# Tuning an antibody Fv against a DUF4157 domain

The surface this antibody covers is a patch of helices and adjoining loops on a DUF4157 domain-containing protein from Bacteroidota. It runs from a group of lysine and arginine side chains, past a glutamine and an aspartate, to a short hydrophobic stretch. All the structures and outcomes described here are model predictions, and none comes from an experiment.

Target sequence: MIVIVNKYFMRKGFAGITLWPFVILRNKGLKQDPVFLNHERIHYKQQAELLVIPFYIWYFLEFILKYAFYKDPYLTYRNLSFEREAYSHERDLAYCSKRKLWSFTRFLSRKA

Starting Fv: VH: QVQLQESGPGLVKPSETLSLTCTVSGFSDSGDAWHWVRQAPGKGLEWLGVIFSSGYTDYNTPFTSRLTISVDTSKNQFSLKLSSVTAADTAVYYCARRDWDFNMHWGQGTLVTVSS VL: EIVLTQSPDFQSVTPKEKVTITCRASQSVDKYLHWYQQKPDQSPKLLIKHVTQSLSGIPSRFSGSGSGTDFTLTINSLEAEDAATYYCQQDDKLPLTFGQGTKLEIK

Modelled complex:
Amino acid sequence: MIVIVNKYFMRKGFAGITLWPFVILRNKGLKQDPVFLNHERIHYKQQAELLVIPFYIWYFLEFILKYAFYKDPYLTYRNLSFEREAYSHERDLAYCSKRKLWSFTRFLSRKA
Amino acid sequence: QVQLQESGPGLVKPSETLSLTCTVSGFSDSGDAWHWVRQAPGKGLEWLGVIFSSGYTDYNTPFTSRLTISVDTSKNQFSLKLSSVTAADTAVYYCARRDWDFNMHWGQGTLVTVSS
Amino acid sequence: EIVLTQSPDFQSVTPKEKVTITCRASQSVDKYLHWYQQKPDQSPKLLIKHVTQSLSGIPSRFSGSGSGTDFTLTINSLEAEDAATYYCQQDDKLPLTFGQGTKLEIK
């Protein structure tokens, strides 16, 4: 996992993004937050298991489908299966060492 | 523009818990880091700890057993609790915000005196 | 923990003269070294971030230089309003640390 700092790559309101094998941070201070880094490390694992490109296709399609229900970009984002897995486990810094493949599928329900 | 204001009792008795609140007005971005710093009268600046928007906290070593920093997002407030205070904890307490451009924005500070 | 040592601790200076304050770090802080001005009964005010970058509204007489472990704040023509205490501060690594401060007085 290669960490890069670049504030101009990010849209306003986002602190970081995982683009396997890279994690791009908005500023250097985010390296001091292990919960934030773990959140992105979970996305790193998700992208790796889905062979990267299929991850983005799934992410996009899931966003479209759930957006039709939530009708709000932020609520849709927080309720994507990938994001729900990441937010649920970001405080467990050992999670990625014990994470089983396809763990995000447990979060596919539209219910929060 | 984001503005910060510390509030809380100006006098705290020894062995009790010092409790301060920092009220944030204006816009607050995700990814911000919120710090507490203090300054004893006539002395330099001492960093106490930080809370990130993720909820992660890191405390300066002398305070790890006594210090709690927390946030209440519904009230746009973050707080400091320092337990078992002594006269050595008498200081001006500042809250401070580090923004996306690495600028540090400080509150006005509030004097807390630890005395019987 | 990174210790920042400032020099001098105190300096009394005639107006219009050049003032130099140094800050030495116990280990490299790269470019994550900042300078603050604090006047009596006020909160610290950030003057220069990342060694050399002056904030908006800061007089041009303030400049910063250095790298790694040795840093300098320069006031090229001291004004009476510059009487204050100056701190260097690093945030390369937690815990954030400050220098012990340099108090400037006007003769």
């Amino acid at each position: 996992m290669i960490v890069i700092v670049n504030k101009y790559f990010m849209r306003k309101g986002f602190a970081g993004i995982t683009l396997w094998p890279f994690v791009i941070l908005r500023n250097k201070g985010l390296k001091q937050d292990p919960v934030f880094l773990n959140h992105e490390r979970i996305h790193y694992k998700q992208q790796a298991e889905l062979l990267v490109i299929p991850f983005y296709i799934w992410y996009f399609l899931e966003f479209i489908l759930k957006y039709a229900f939530y009708k709000d970009p932020y609520l849709t984002y927080r309720n994507l299966s990938f994001e729900r897995e990441a937010y649920s486990h970001e405080r467990d810094l050992a999670y990625c060492s014990k994470r089983k493949l396809w763990s995000f599928t447990r979060f596919l329900s539209r219910k929060a | 523009q984001v503005q910060l204001q510390e509030s809380g009792p100006g006098l705290v008795k020894p062995s009790e818990t010092l409790s301060l609140t920092c009220t944030v007005s204006g816009f607050s971005d995700s990814g911000d880091a919120w710090h507490w710093v203090r300054q004893a009268p006539g002395k330099g600046l001492e960093w106490l700890g930080v809370i990130f928007s993720s909820g992660y906290t890191d405390y300066n070593t002398p305070f790890t057993s006594r210090l709690t920093i927390s946030v209440d997002t519904s009230k746009n407030q973050f707080s400091l609790k320092l337990s078992s205070v002594t006269a050595a904890d008498t200081a001006v307490y500042y809250c401070a915000r580090r923004d996306w451009d690495f600028n540090m924005h400080w509150g006005q500070g509030t004097l807390v005196t630890v005395s019987s | 923990e990174i210790v920042l040592t400032q020099s001098p601790d105190f300096q009394s200076v005639t107006p219009k003269e050049k003032v130099t304050i140094t800050c030495r770090a116990s280990q490299s802080v790269d470019k994550y070294l900042h300078w603050y001005q604090q006047k009596p009964d006020q909160s610290p005010k950030l003057l220069i971030k990342h060694v050399t970058q002056s904030l908006s509204g800061i007089p041009s007489r303030f400049s910063g230089s250095g790298s790694g472990t040795d840093f300098t704040l320069t006031i090229n023509s001291l004004e009476a309003e510059d009487a204050a205490t100056y701190y260097c501060q690093q945030d390369d690594k937690l815990p954030l640390t400050f220098g012990q401060g340099t108090k400037l007085e006007i003769k």

Numbering is sequential along each chain, not an antibody scheme. Binder residues are marked VH or VL, and unmarked residues belong to the target. Each variant is built on and compared with the reference, meaning the best design so far.

At the start, CDR-H2 lies along target residues Q32 to V35, CDR-H3 reaches K7, A15, R26, K28 and Q32, and the VL loops meet K28 and Q32.

## VH W100E

VH W100E is predicted to bind better than the starting Fv. The tryptophan in CDR-H3 rests against target A15 and R26, whereas the glutamate lies against K12 and R26. Both of these are basic, so a carboxylate probably suits the spot better than a large neutral ring. This variant becomes the reference.

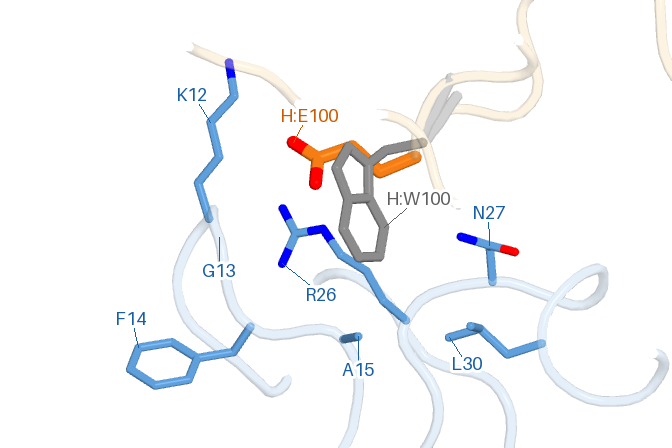
VH W100E near target K12, A15 and R26, with the old side chain in gray, the new one in orange and target residues in blue. Only one of the repeated predictions is pictured each time, with dashes for its possible hydrogen bonds; the discussion ignores those that don't recur across predictions.

## VH S30R and VH F102Y

Combining VH S30R with VH F102Y is computed to be favorable. In CDR-H1, the serine has no lasting contact, while the much longer arginine reaches target F36 and H39 and forms a salt bridge with E40. In CDR-H3, the ring at VH 102 shifts from N27 and G29 to N27 and K28. The unchanged VH D29 also picks up Y74 and a salt bridge with R78.

The wider CDR-H1 footprint is a plausible cause, but the effects of the two replacements cannot be separated. Both are carried forward.

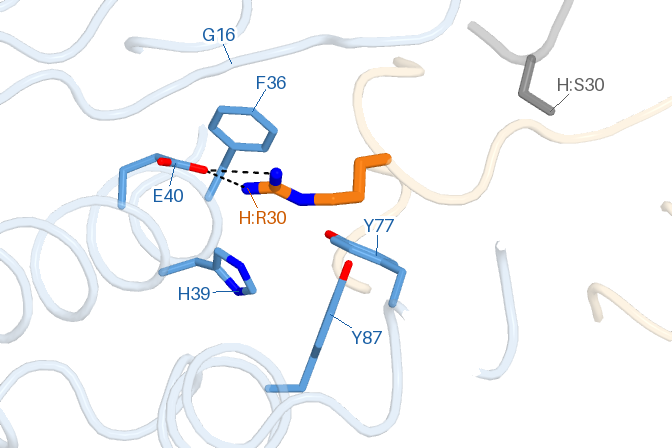
VH S30R near target F36, H39 and E40, with the old binder laid onto the new pose.

## VH D29I and VH R30V

With VH D29I and VH R30V, the Fv is a far poorer predicted binder. The aspartate's hydrogen bonds to target Y74 and Y87 and its salt bridge with R78 disappear, and the isoleucine finds no steady partner. The valine touches G13 in place of the arginine's F36, H39 and E40. VH E100 also loses its contacts with K12 and N27.

Short, branched hydrocarbons cannot replace those polar interactions, and new hydrogen bonds elsewhere, to K28 and Q32, apparently do not compensate. The reference stays.

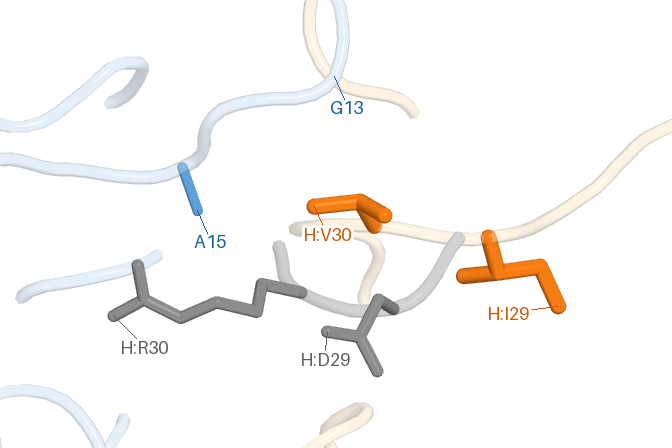
VH D29I and VH R30V with target G13 and A15, the old binder laid onto the new pose.

## VH Y56L

VH Y56L alone is predicted to be strongly deleterious. The CDR-H2 tyrosine lies across target D33, P34 and V35, and with leucine the Fv can no longer be placed on the target with confidence. Aromatic rings often stack well on proline, so the likely lesson is that this site needs a broad, flat face that leucine lacks. The tyrosine is kept.

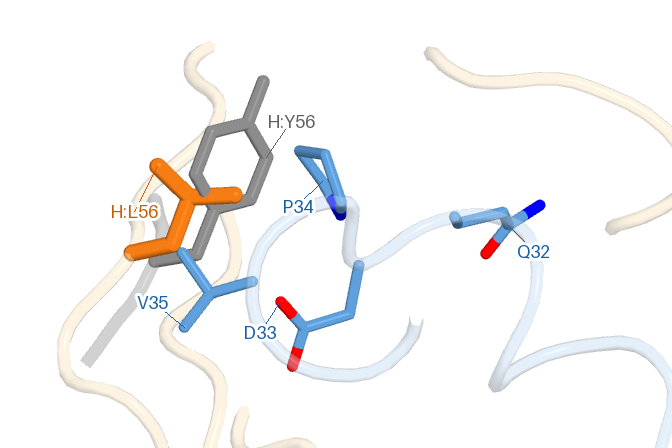
VH Y56L beside target D33, P34 and V35.

## VH G31A, VH S54T, VL D91T and VL L96Y

The variant carrying VH G31A, VH S54T, VL D91T and VL L96Y is predicted to bind more tightly. VH A31 settles against target A15, which the glycine only grazes. VH T54 keeps the serine's hydrogen bond to D33 and backbone hydrogen bond to R91, and with its extra methyl group it extends the packing from V35 to D33 and F36.

In CDR-L3, VL T91 preserves a backbone hydrogen bond to Q32. VL Y96 both touches Q32 and hydrogen bonds to it, where the leucine has no regular contact. Elsewhere, VH R30 gains a salt bridge with E90, and VH D29 lets go of Y74 and R78.

Several small improvements in fit may be adding up, though none is isolated. All four replacements enter the reference.

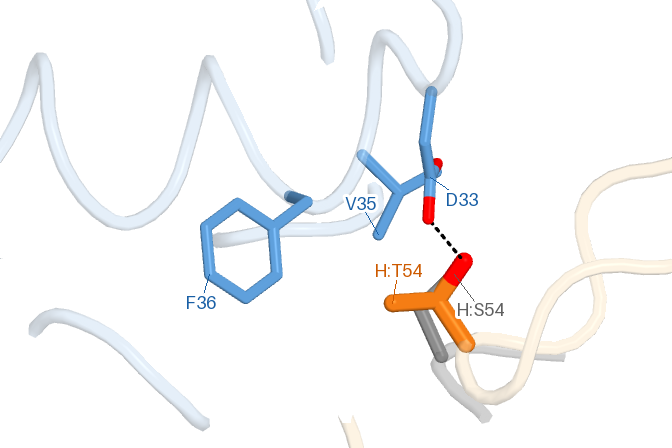
VH S54T beside target D33, V35 and F36.

## VL Y32S and VL L94T

Together, VL Y32S and VL L94T are predicted to be neutral. In CDR-L1, tyrosine packing against target K28 gives way to a serine hydrogen bond. K28 also gains a salt bridge with VL D30 but loses its backbone hydrogen bond with VL D92. In CDR-L3, the threonine only brushes Q32, where the leucine sits against it. A close approach of like charges, VL K49 and target K7, goes away.

Gains and losses seem to cancel, and neither replacement is kept.

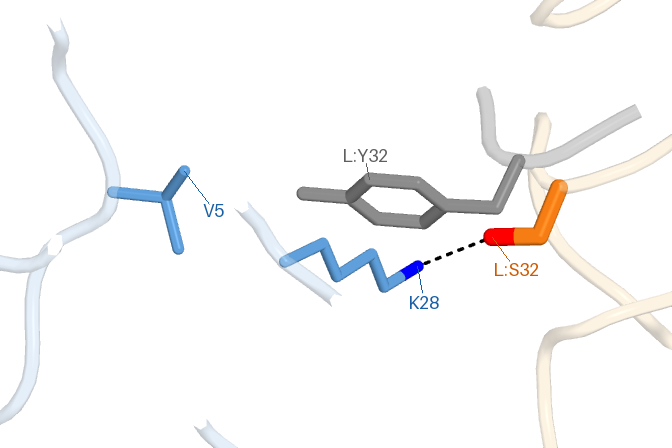
VL Y32S with target V5 and K28.

## VL Y32W

VL Y32W leaves predicted binding about the same. The tryptophan covers target K28 as the tyrosine does and also reaches V5, with no evident benefit from the extra contact. Since serine is tolerated too, at least alongside VL L94T, this position seems permissive about size. The reference keeps its tyrosine.

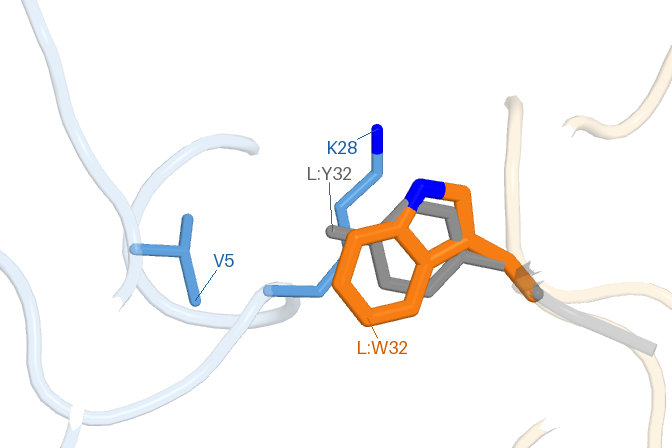
VL Y32W with target V5 and K28.

## VH T54S and VL T91D

Restoring two starting residues through VH T54S and VL T91D is computed to be highly unfavorable. Both positions keep their hydrogen bonds, but the serine no longer packs against target D33 and F36. Nearby, VH R30 loses F36 and its salt bridge with E90, and VH A31 loses A15, while VH E100 gains a backbone hydrogen bond to R26.

The methyl group of VH T54 may help seat CDR-H1 as well as its own loop, or the returning charge at VL 91 may be costly. The pair matters in this background, though the share of each is unknown. Both threonines stay.

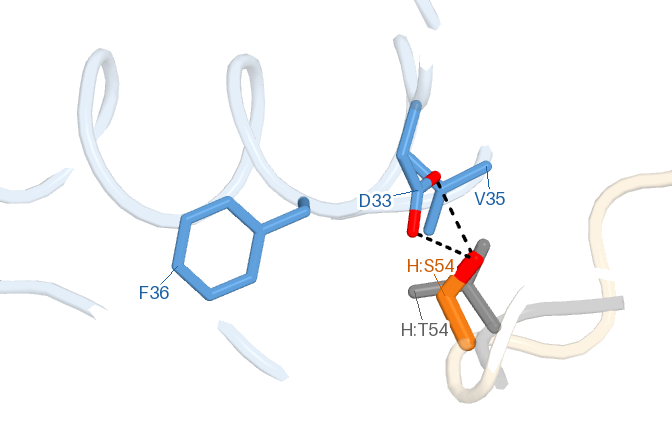
VH T54S beside target D33, V35 and F36.

## VH A31V, VL Y32W, VL D92W and VL Y96Q

An Fv with VH A31V, VL Y32W, VL D92W and VL Y96Q is predicted to bind far worse. It yields no reliable complex, so only the old contacts offer clues. Valine may crowd target A15, where VH A31 fits. Tryptophan cannot make the salt bridge between VL D92 and K28, and glutamine lacks the ring that VL Y96 sets against Q32.

VL Y32W is neutral alone, which points toward the other three or the combination. None is adopted.

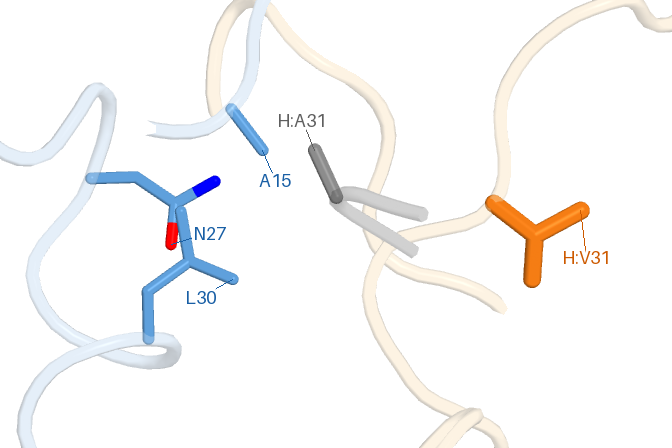
VH A31V near target A15, N27 and L30, with the variant laid onto the reference pose.

## VH G55R and VH Y56V

The CDR-H2 pair VH G55R and VH Y56V gives a much poorer predicted binder. Its position on the target is uncertain. In the reference, the glycine skims target R91 and the tyrosine covers D33 to V35. Losing the ring fits the result with leucine, although an arginine near R91 could add charge repulsion. The reference is unchanged.

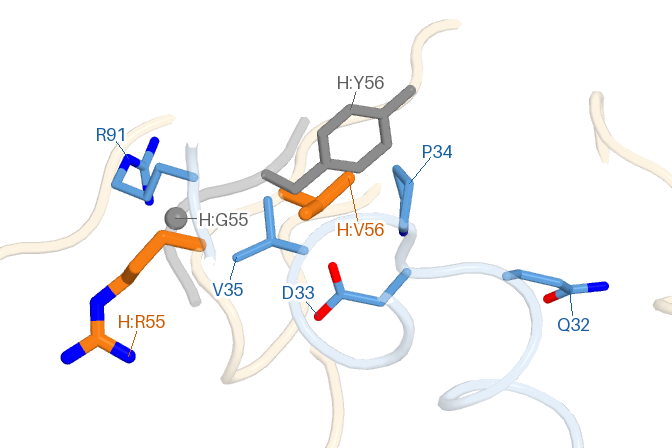
VH G55R and VH Y56V near target D33, P34, V35 and R91, with the variant laid onto the reference pose.

## VH Y102H and VL L94D

VH Y102H with VL L94D is predicted to bind much more weakly. In the reference, the tyrosine leans on target N27 and K28 and the leucine on Q32, but no dependable arrangement emerges for the variant. Histidine offers a smaller, more polar ring, and aspartate puts a charge where a hydrocarbon packs. Either could be responsible, and both are dropped.

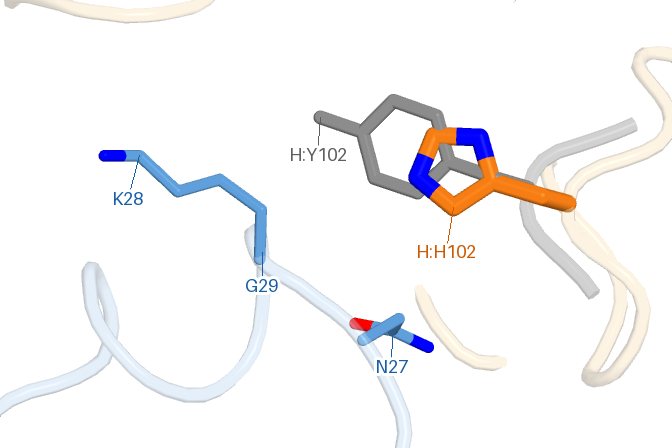
VH Y102H near target N27, K28 and G29, with the variant laid onto the reference pose.

## VH F52H, VH Y56R, VL T91V and VL D92E

The set VH F52H, VH Y56R, VL T91V and VL D92E is predicted to be severely deleterious. There is no trustworthy model of its contacts. In the reference, VH F52 and VH Y56 form an aromatic surface over target Q32 to V35, and both become more polar here.

VL T91 and VL D92 make backbone hydrogen bonds to Q32, and the latter also holds K28. Valine keeps threonine's shape and glutamate keeps aspartate's charge, but either might shift the loop. Loss of the VH 56 ring could be enough by itself, so little can be concluded about the others. Nothing is carried forward.

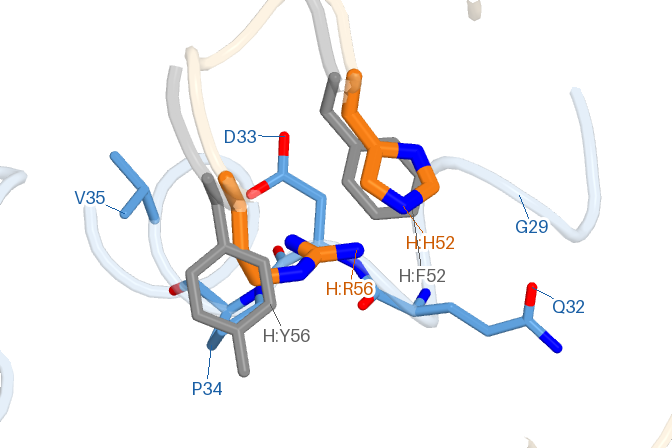
VH F52H and VH Y56R near target G29 and Q32 to V35, with the variant laid onto the reference pose.

## VH D29G and VH D58N

VH D29G plus VH D58N is predicted to be beneficial. The contacts do not explain this, as neither position steadily touches the target before or after. Removing two negative charges might ease the approach to acidic residues such as target D33, or glycine might let CDR-H1 relax, but these are guesses. The variant becomes the reference.

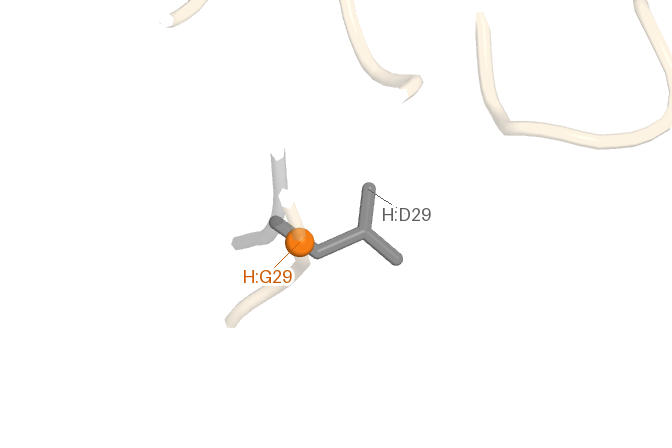
VH D29G, with no target residue close enough to be drawn.

## VL K93N

VL K93N is computed to make no real difference. Lysine and asparagine at this CDR-L3 position both make only glancing contact with target Q32, so there is probably little to gain or lose. The lysine stays.

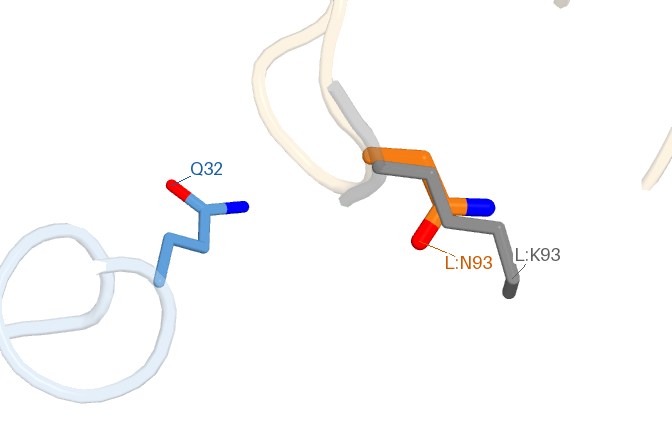
VL K93N near target Q32.

## VH G55Y and VH Y56F

With VH G55Y and VH Y56F, the Fv is predicted to bind about as well as the reference. The new tyrosine at VH 55 hardly meets target R91, just like the glycine. The phenylalanine gives up D33 but still covers P34 and V35. Set beside the leucine result, this suggests that the ring at VH 56 matters more than its hydroxyl. The reference remains as it is.

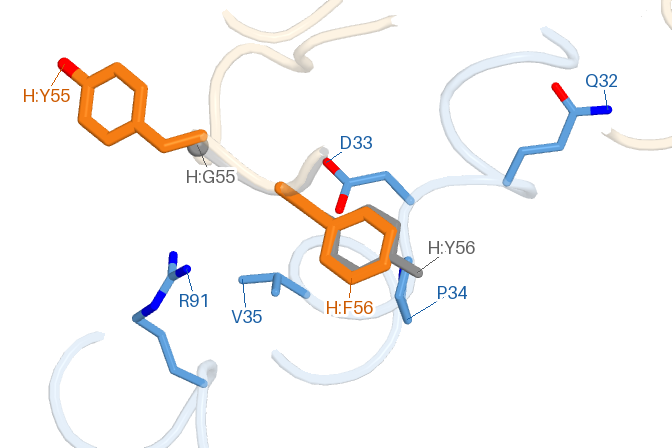
VH G55Y and VH Y56F near target D33, P34, V35 and R91.

## VH Y56R and VL D92T

Pairing VH Y56R with VL D92T is computed to be very unfavorable. No convincing bound structure is found. The replacements remove both the ring over target D33 to V35 and the carboxylate that pairs with K28. This agrees with every other variant lacking an aromatic residue at VH 56, and it leaves the separate cost of VL D92T unknown. Neither is kept.

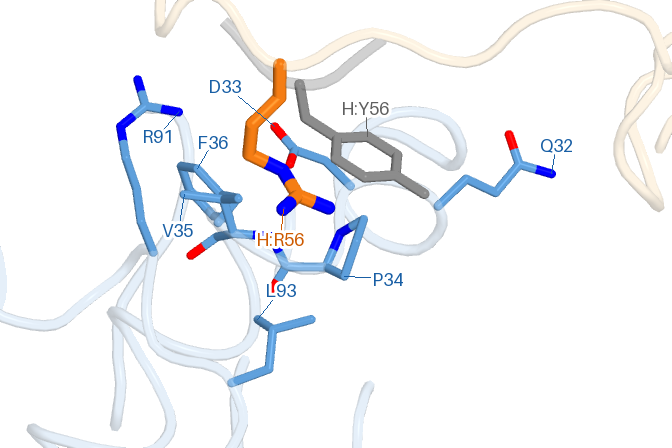
VH Y56R near target Q32 to F36 and R91, with the variant laid onto the reference pose.

## The resulting design

The best design overall is the one reached with VH D29G and VH D58N. In full, it carries VH D29G, VH S30R, VH G31A, VH S54T, VH D58N, VH W100E, VH F102Y, VL D91T and VL L96Y. It is a far better predicted binder than the start, and its interface is modelled with confidence.

Final Fv: VH: QVQLQESGPGLVKPSETLSLTCTVSGFSGRADAWHWVRQAPGKGLEWLGVIFSTGYTNYNTPFTSRLTISVDTSKNQFSLKLSSVTAADTAVYYCARRDEDYNMHWGQGTLVTVSS VL: EIVLTQSPDFQSVTPKEKVTITCRASQSVDKYLHWYQQKPDQSPKLLIKHVTQSLSGIPSRFSGSGSGTDFTLTINSLEAEDAATYYCQQTDKLPYTFGQGTKLEIK

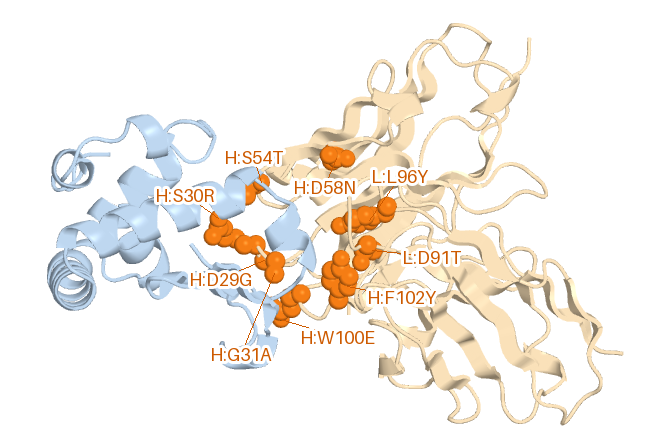
The whole final complex, with the target in pale blue, the binder in pale orange and side chains that differ from the start as orange spheres.

## What this target wants from a binder

Along target D33 to F36, the predictions favor close, well-shaped packing. That means an aromatic ring at VH 56 over P34 and V35, with VH F52 alongside and a threonine at VH 54 that both hydrogen bonds and packs. CDR-H1 extends this surface with a long arginine at VH 30, which ends up against F36 and Y87, and a small alanine at VH 31 against A15.

At the basic patch, they favor glutamate over tryptophan at VH 100. In the final model it lies against K12 and joins VH D101 in forming salt bridges with R26. Around N27, K28 and Q32, the favored arrangement combines packing from VH Y102, VL L94 and VL Y96 with backbone hydrogen bonds from VL T91 and VL D92, and a salt bridge from the latter. Apart from VH 56 and VH 100, these preferences rest on grouped replacements.

The predictions argue most clearly against a non-aromatic residue at VH 56. They also disfavor branched hydrophobic residues at VH 29 and VH 30 together, reverting both threonines, and combinations that disturb the contacts around K28 and Q32. VL 32 and VL 93 appear to tolerate change, as does VH 55 for tyrosine beside an aromatic VH 56, but none of those replacements improves predicted binding.